# Nanobody variants against an HD domain-containing protein

The site on this HD domain-containing protein from Streptomyces mirabilis is largely helical and chemically mixed. Acidic side chains, histidines and an arginine lie close to valine, tryptophan and proline, so a binder has to cover nonpolar surface while leaving neighbouring polar groups with partners or access to water. All structures here are modelled, and every effect on binding is a prediction drawn from them, not a measurement.

Target sequence: MRARRRLAPRPSERRSATPSLHGVLAVVRTHHPDADVSLIQHAHDEAAVWHAGQTRRSGDPFLTHCLAVAAIVTDIGMPPSVICAAVLHDIDDTPCPPGRVAEHFGQEIADLISAVRAAKLAATPPTALNFGVARSLAFKPTREEAVLAIRLADRLHNLRTIAFGAPDQAVPRGP

Starting nanobody sequence: DVQLVESGGGLVQPGGSLRLSCAASESIFRSNLLAWYRQGPGEQRELVAVIYKKGETYYADSVKGRFTISRDNAKNMVYLLMSNLRPEDTAVYYCNRASIGPWGQGTQVTVSS

This is the structural model for those sequences.
Amino acid sequence: MRARRRLAPRPSERRSATPSLHGVLAVVRTHHPDADVSLIQHAHDEAAVWHAGQTRRSGDPFLTHCLAVAAIVTDIGMPPSVICAAVLHDIDDTPCPPGRVAEHFGQEIADLISAVRAAKLAATPPTALNFGVARSLAFKPTREEAVLAIRLADRLHNLRTIAFGAPDQAVPRGP
Amino acid sequence: DVQLVESGGGLVQPGGSLRLSCAASESIFRSNLLAWYRQGPGEQRELVAVIYKKGETYYADSVKGRFTISRDNAKNMVYLLMSNLRPEDTAVYYCNRASIGPWGQGTQVTVSS
């Protein structure tokens, strides 16, 4: 797509470019210069393997969604554990065996993914609580704040993709 | 920067066996998991088998019981032993740590009656 030359893309005609893992890791290093980013690389590799063959209705690989959600939470300064959970937040829609995430990423990340999925399946809109998550350094979200951040990032990306013909994922409810 | 080299493909009759090999760069081999994929004519690339650094495995239902993935950590090699091959196994086979590039050239497996 977009191998053809044209003027600057319109907002609704952007390329099917995935936010890059390299770009995400670069932003992580600015927020958390001492962080070991290998866990995020591993989470990306897991998502890439298990989502193989899954596509969004736009035709993009499903990994595109995973990276977009991760990029959003990274941009607001969330720590690596939350970024990993964002990358993996739809892993239960894949053939990945139960328990594999807990074994490889720890129970904290696995529980966060489960909490995000439970909140999403309950169709509960995010509450109107404003979490000031703009602080980049030393920020440690509560589990509830991390769940909210991932859910908002997920809904934001899904709303962006409605303009391209609806996502395969749950459609956000509201404003 | 060739990071993946697949080999061992060929032409076989139904019921035959092949062993595919994948030489991976050290950085790719340090990944938590590695996988074999395949792409048949006109088809999307699909997951075939997964092996973790610790040796855990997964197989797609279409190949379970017929294919065996293994790894040699000392040599940075991943293998796919394919047994009881069928015409529908005809594809280019790739190994990778991810379902998106960069990809190696792959190795062609052709099962012809």

Residues are numbered sequentially along each chain, not by an antibody scheme. Replacements are always in the binder, and each variant is built on and compared with the working design, the best one up to that point.

## CDR1 and CDR2 against the target helices

Y52R/I100T gives a large predicted loss of affinity. In the starting design, binder Y52 in CDR2 hydrogen bonds to target E46 and R100 and packs against both and H104, while binder I100 in CDR3 rests on target L63. The variant has no reliable pose. An arginine beside target R100 may be repelled, but the two replacements cannot be judged separately.

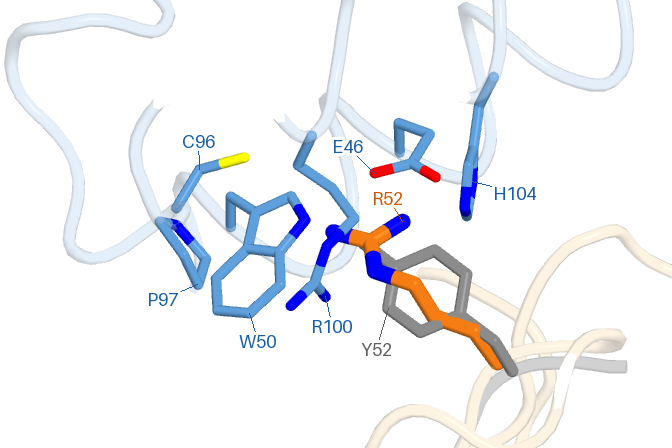
Y52R overlaid on the earlier pose near target E46, R100 and H104, with the old side chain gray, the new one orange and target residues blue. These views use one predicted model apiece and draw its polar contacts as dashes; a bond that most other predictions lack is treated as absent in the text.

On the prediction, L33Y would make binding much weaker. Binder L33 in CDR1 lies against target V49, and with tyrosine there the model finds no dependable placement. The space probably suits a compact aliphatic group better than a long, rigid ring.

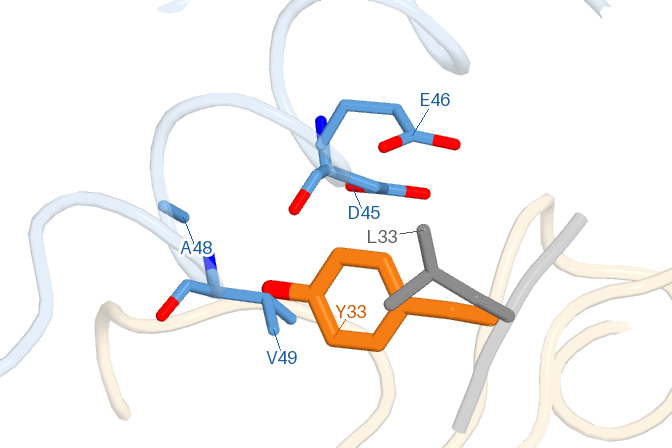
L33Y overlaid on the earlier pose beside target D45, E46 and V49.

K54N is likely, by the model, to be on par with the working design, and is not kept. Binder K54 in CDR2 has no lasting contact, and asparagine only grazes target H104, as expected of a peripheral position.

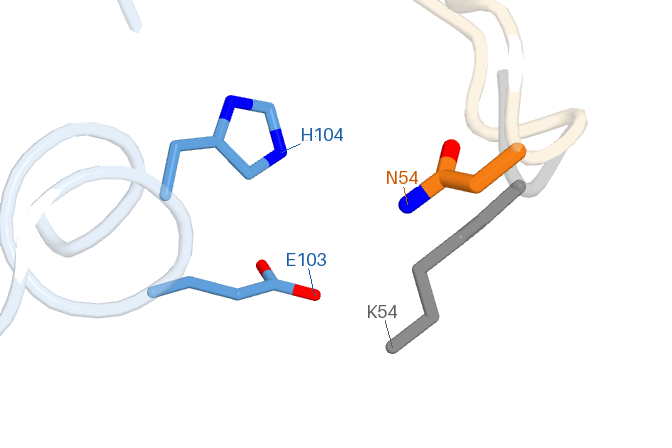
K54N near target E103 and H104.

For Y52P/A98K, the predicted outcome is a large loss of affinity. Proline removes the ring and hydroxyl of binder Y52, and lysine puts a long, charged chain where A98 in CDR3 just reaches target H44, A48 and V49. Either could explain why no clear pose emerges.

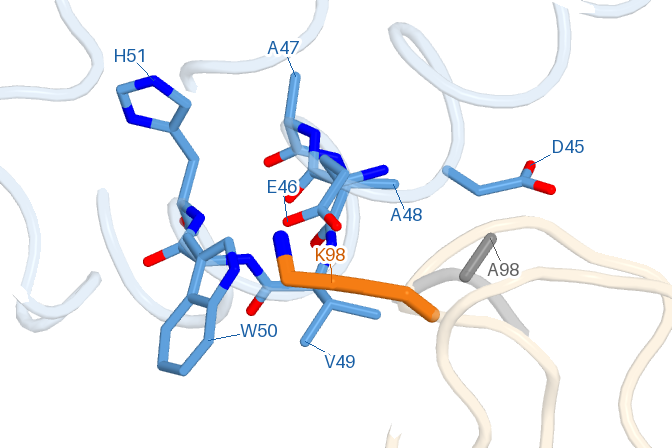
A98K overlaid on the earlier pose near target D45, A48 and V49.

Y58F/A98V would, as modelled, make binding much weaker. Binder Y58 in CDR2 packs against target W50, and phenylalanine removes only its hydroxyl, yet the variant's pose is uncertain. Branched valine may crowd the target helix at binder position 98, though that replacement is not tested alone.

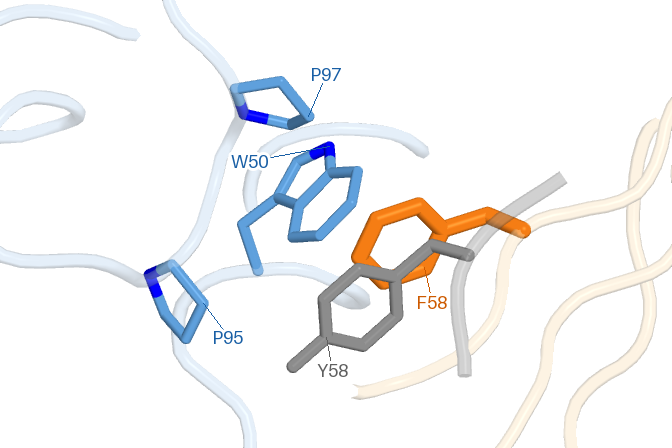
Y58F beside target W50, P95 and P97.

## CDR3 and the edges of the interface

I100V is predicted to be a better binder and becomes the working design. Valine is one carbon shorter and does not hold isoleucine's contact with target L63. The hydrogen bonds from binder Y52 to target R100 and from binder E56 to target H104 also disappear, so the contacts do not explain the gain. In this model, binder L33 packs on target D45, E46 and V49, and binder Y58 on target W50, P95 and P97.

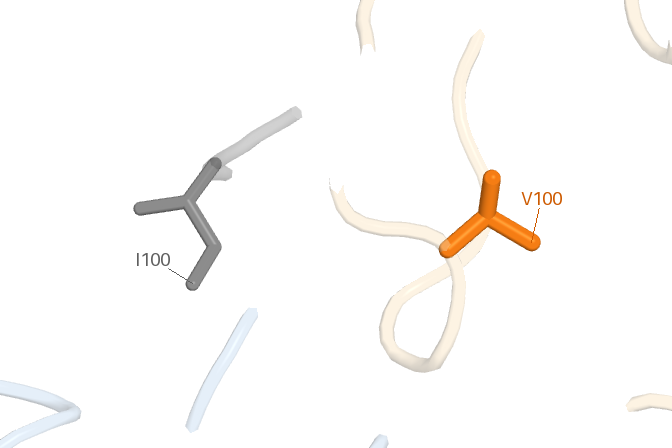
I100V with the old binder overlaid on the new pose and no target residue near enough to draw.

N32S gives a predicted loss of affinity. In CDR1, both asparagine and serine pack on target H42. The two hydrogen bonds lost with I100V return, but binder V50 stops packing on target W50. That lost packing, or serine's smaller surface, may outweigh the recovered bonds.

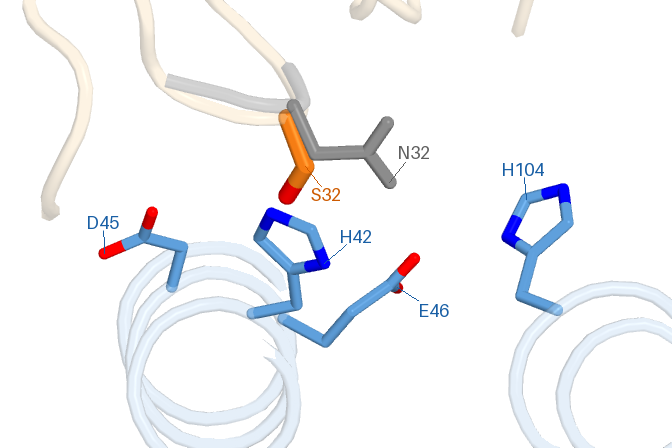
N32S near target H42, D45, E46 and H104.

On the prediction, Y58P/S99F would make binding far weaker. Proline strips away the ring that binder Y58 lays on target W50, P95 and P97 and constrains the backbone. Phenylalanine adds bulk at binder S99, which has no stable contact in the working design. The variant cannot be placed reliably, and either change may be responsible.

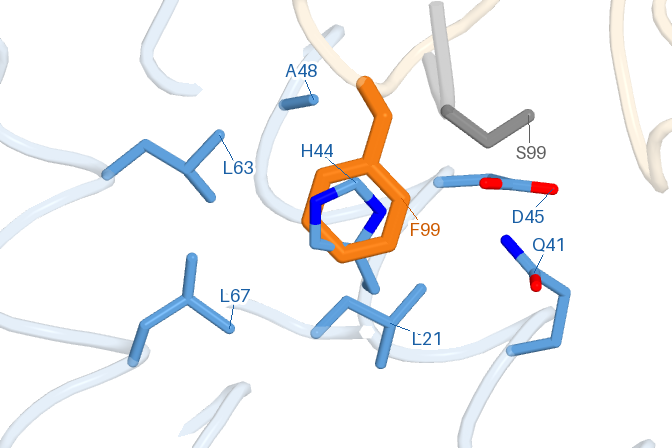
S99F overlaid on the earlier pose near target H44, A48 and L63.

## The face around target V49 and W50

T57I/Y58F is likely a poorer binder than the working design, according to the model. Binder F58 keeps the packing on target W50, P95 and P97, while I57 loses threonine's faint contact with target R100. The same two hydrogen bonds return, again without a net benefit, and the contacts leave the loss unexplained. Because a pose survives here, A98V may have contributed to the earlier Y58F result, although the backgrounds differ.

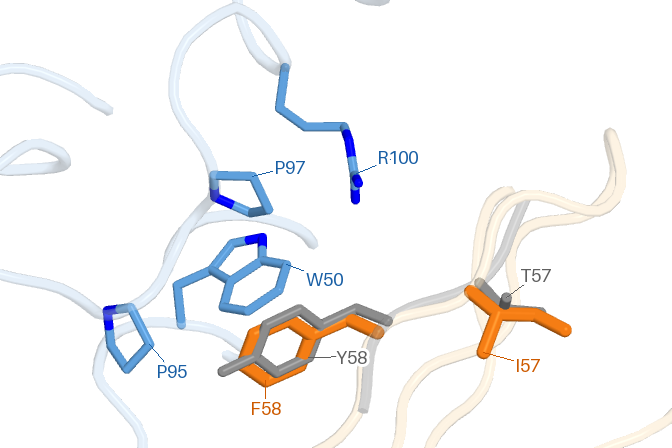
T57I/Y58F beside target W50, P95, P97 and R100.

For Y52S/Y58G, the predicted outcome is a large loss of affinity. Both CDR2 rings are removed, one from target E46, R100 and H104 and the other from target W50 and the prolines, and no convincing pose remains. Serine keeps a hydroxyl but probably lacks the reach to bond with target E46 as tyrosine does.

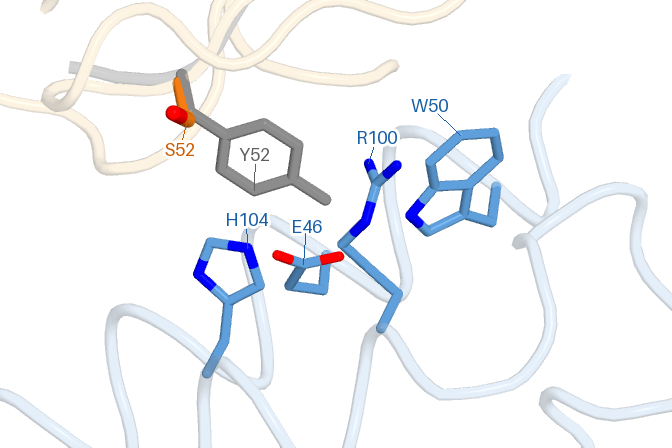
Y52S overlaid on the earlier pose near target E46, R100 and H104.

L33Y/A35L would make binding much weaker in the model. Both replacements add bulk facing target V49, which binder L33 packs against and binder A35 only brushes, and the pose is unresolved. L33Y alone had the same effect in the starting design, so little can be concluded about A35L.

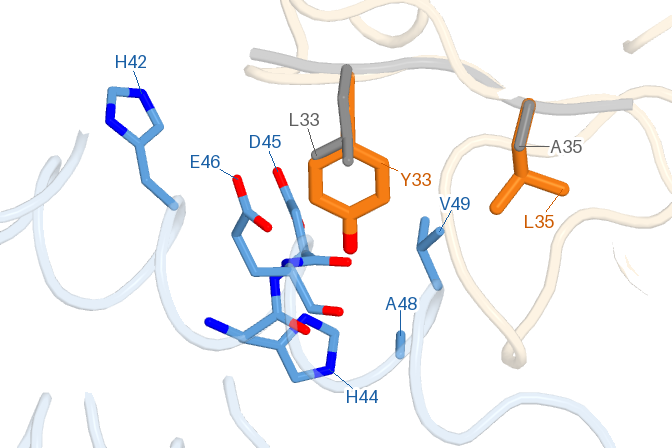
L33Y/A35L overlaid on the earlier pose near target D45, E46 and V49.

L33M/Y58L is predicted to be a far poorer binder, with no settled pose. Both side chains stay hydrophobic, but flexible methionine replaces the branched leucine on target V49, and leucine replaces the flat ring on target W50. This suggests that shape matters at one or both positions.

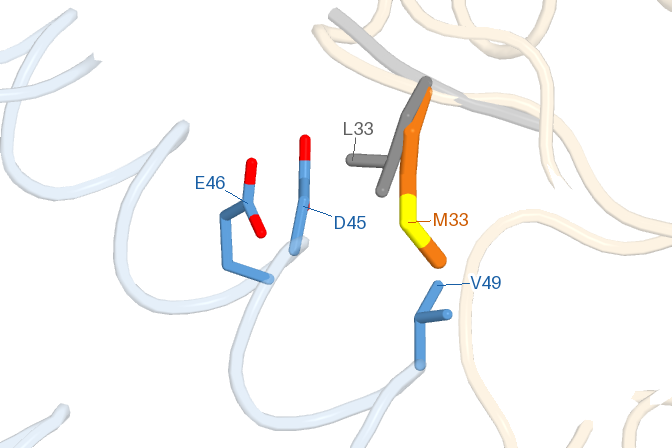
L33M overlaid on the earlier pose beside target D45, E46 and V49.

A35F/Y52K gives a large predicted loss of affinity and no trustworthy pose. Phenylalanine may not fit where binder A35 approaches target V49. Lysine could in principle pair with target E46, but it lacks the ring of binder Y52 and brings positive charge near target R100.

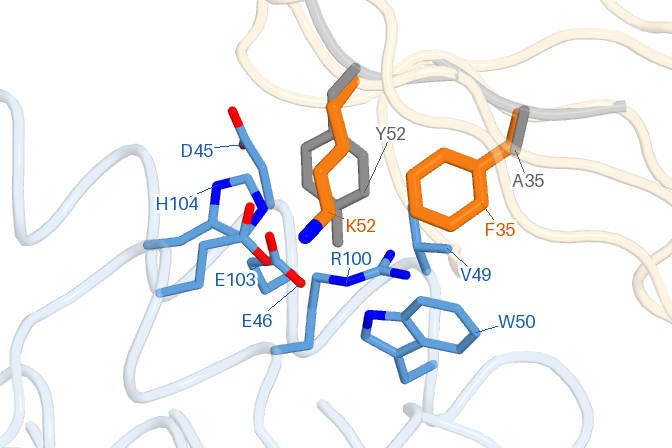
A35F/Y52K overlaid on the earlier pose near target E46, V49, R100 and H104.

On the prediction, L33H would make binding much weaker. The leucine's packing on target D45, E46 and V49 gives way to an uncertain pose. Histidine is polar and planar, and as a second single replacement here it supports a preference for leucine's nonpolar, branched shape.

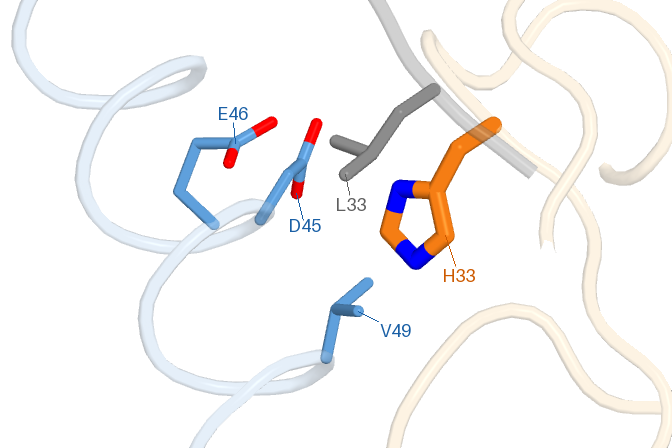
L33H beside target D45, E46 and V49.

## The polar patch and its neighbours

Y52D/E56T is likely a far poorer binder than the working design, as computed. Binder D52 forms a salt bridge with target R100, and T56, which has no lasting contact, removes the like-charge approach of binder E56 to target E103. However, the tyrosine's packing and its hydrogen bond to target E46 are gone, binder L33 loses target D45, and framework L47 loses target V49. The new charge pair apparently cannot make up for this, and aspartate may also be repelled by target E46.

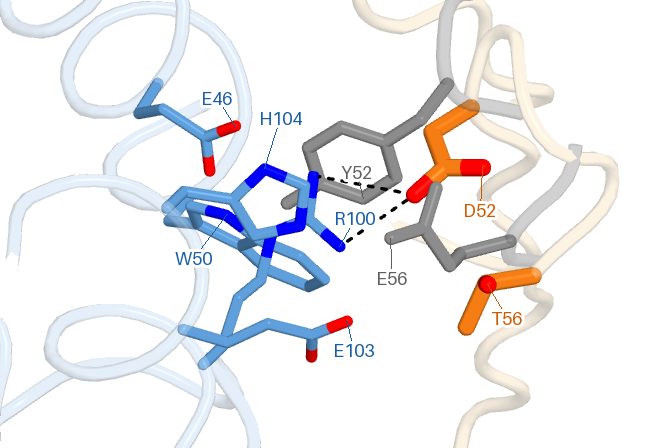
Y52D/E56T near target E46, R100, E103 and H104.

For L33V/Y58H, the predicted outcome is a large loss of affinity, with no reliable placement. Valine may be too short to match binder L33 against target V49, and histidine offers target W50 a smaller, more polar ring than binder Y58. Their separate costs are unknown.

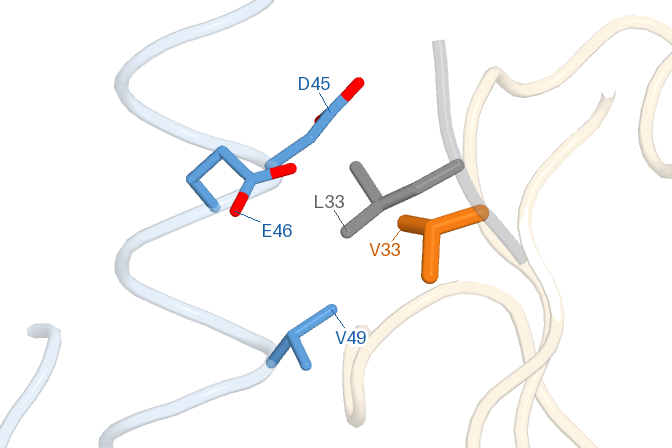
L33V beside target D45, E46 and V49.

Y58Q/A98H would, as modelled, make binding far weaker. Glutamine takes the aromatic surface away from target W50 and the prolines, while histidine adds a ring where binder A98 skims target D45, A48 and V49. Lost packing, crowding or both could account for the lack of a clear pose.

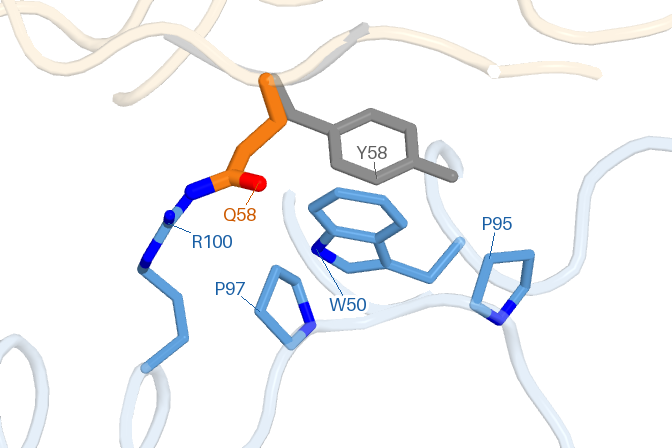
Y58Q overlaid on the earlier pose near target W50, P95 and P97.

R30N/N32Y is predicted to be a better binder and becomes the working design. Binder position 30 makes no stable contact before or after. Binder Y32 keeps the packing on target H42, extends it to E46, and hydrogen bonds to target E46 and H104. Binder Y52 regains its bond to target R100, and binder E56 gains a salt bridge with target R100 and a hydrogen bond to H104. The tyrosine's reach is a plausible cause, consistent with the poorer result for serine, but a contribution from R30N cannot be excluded.

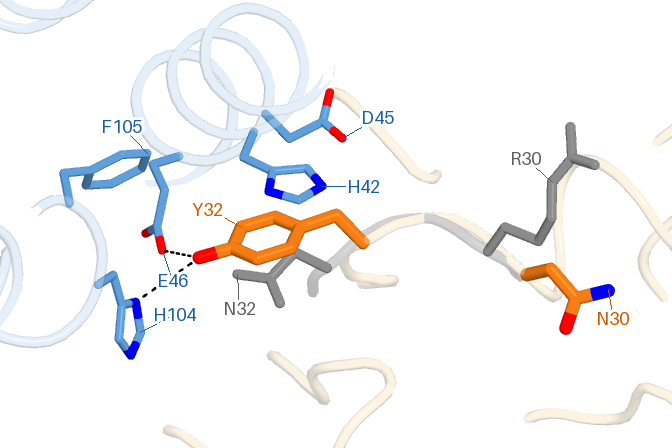
R30N/N32Y near target H42, E46 and H104.

## The resulting complex

The best design overall carries R30N/N32Y/I100V and is predicted to bind far better than the starting nanobody, with moderate confidence in the modelled interface.

Final sequence: DVQLVESGGGLVQPGGSLRLSCAASESIFNSYLLAWYRQGPGEQRELVAVIYKKGETYYADSVKGRFTISRDNAKNMVYLLMSNLRPEDTAVYYCNRASVGPWGQGTQVTVSS

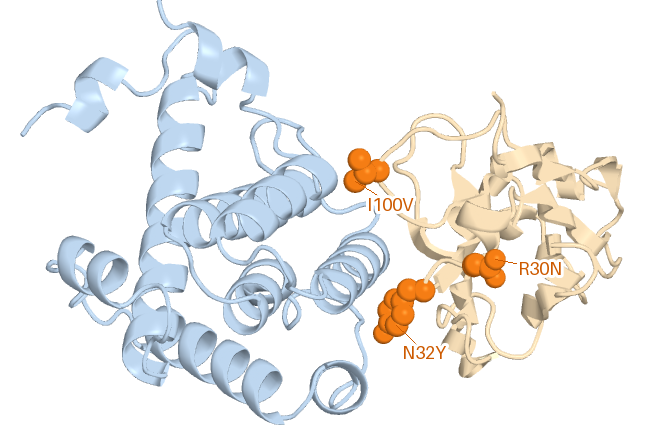
The whole final complex, with the target pale blue, the binder pale orange and side chains that differ from the start as orange spheres.

## What the target wants from a binder

At the polar patch, the predictions favor tyrosines at binder positions 32 and 52, which combine packing with hydrogen bonds to target E46 and to H104 or R100. Binder E56 adds a salt bridge with target R100, despite lying near target E103.

On the nonpolar face, they favor leucine at binder position 33 against target V49 and tyrosine at 58 against target W50 and P97, supported by framework L47 on target V49 and W50 and Y37 on target A52. In CDR3, binder S99 bonds to the backbone of target A48, and valine is preferred to isoleucine at 100, where it packs on target L63 in the final model.

The predictions argue against tyrosine or histidine at binder position 33 and serine at 32. They also discourage replacing Y52 or Y58 or enlarging A35 or A98, although those changes are seen only in pairs. An added hydrogen bond or salt bridge is not favored when it comes at the expense of packing.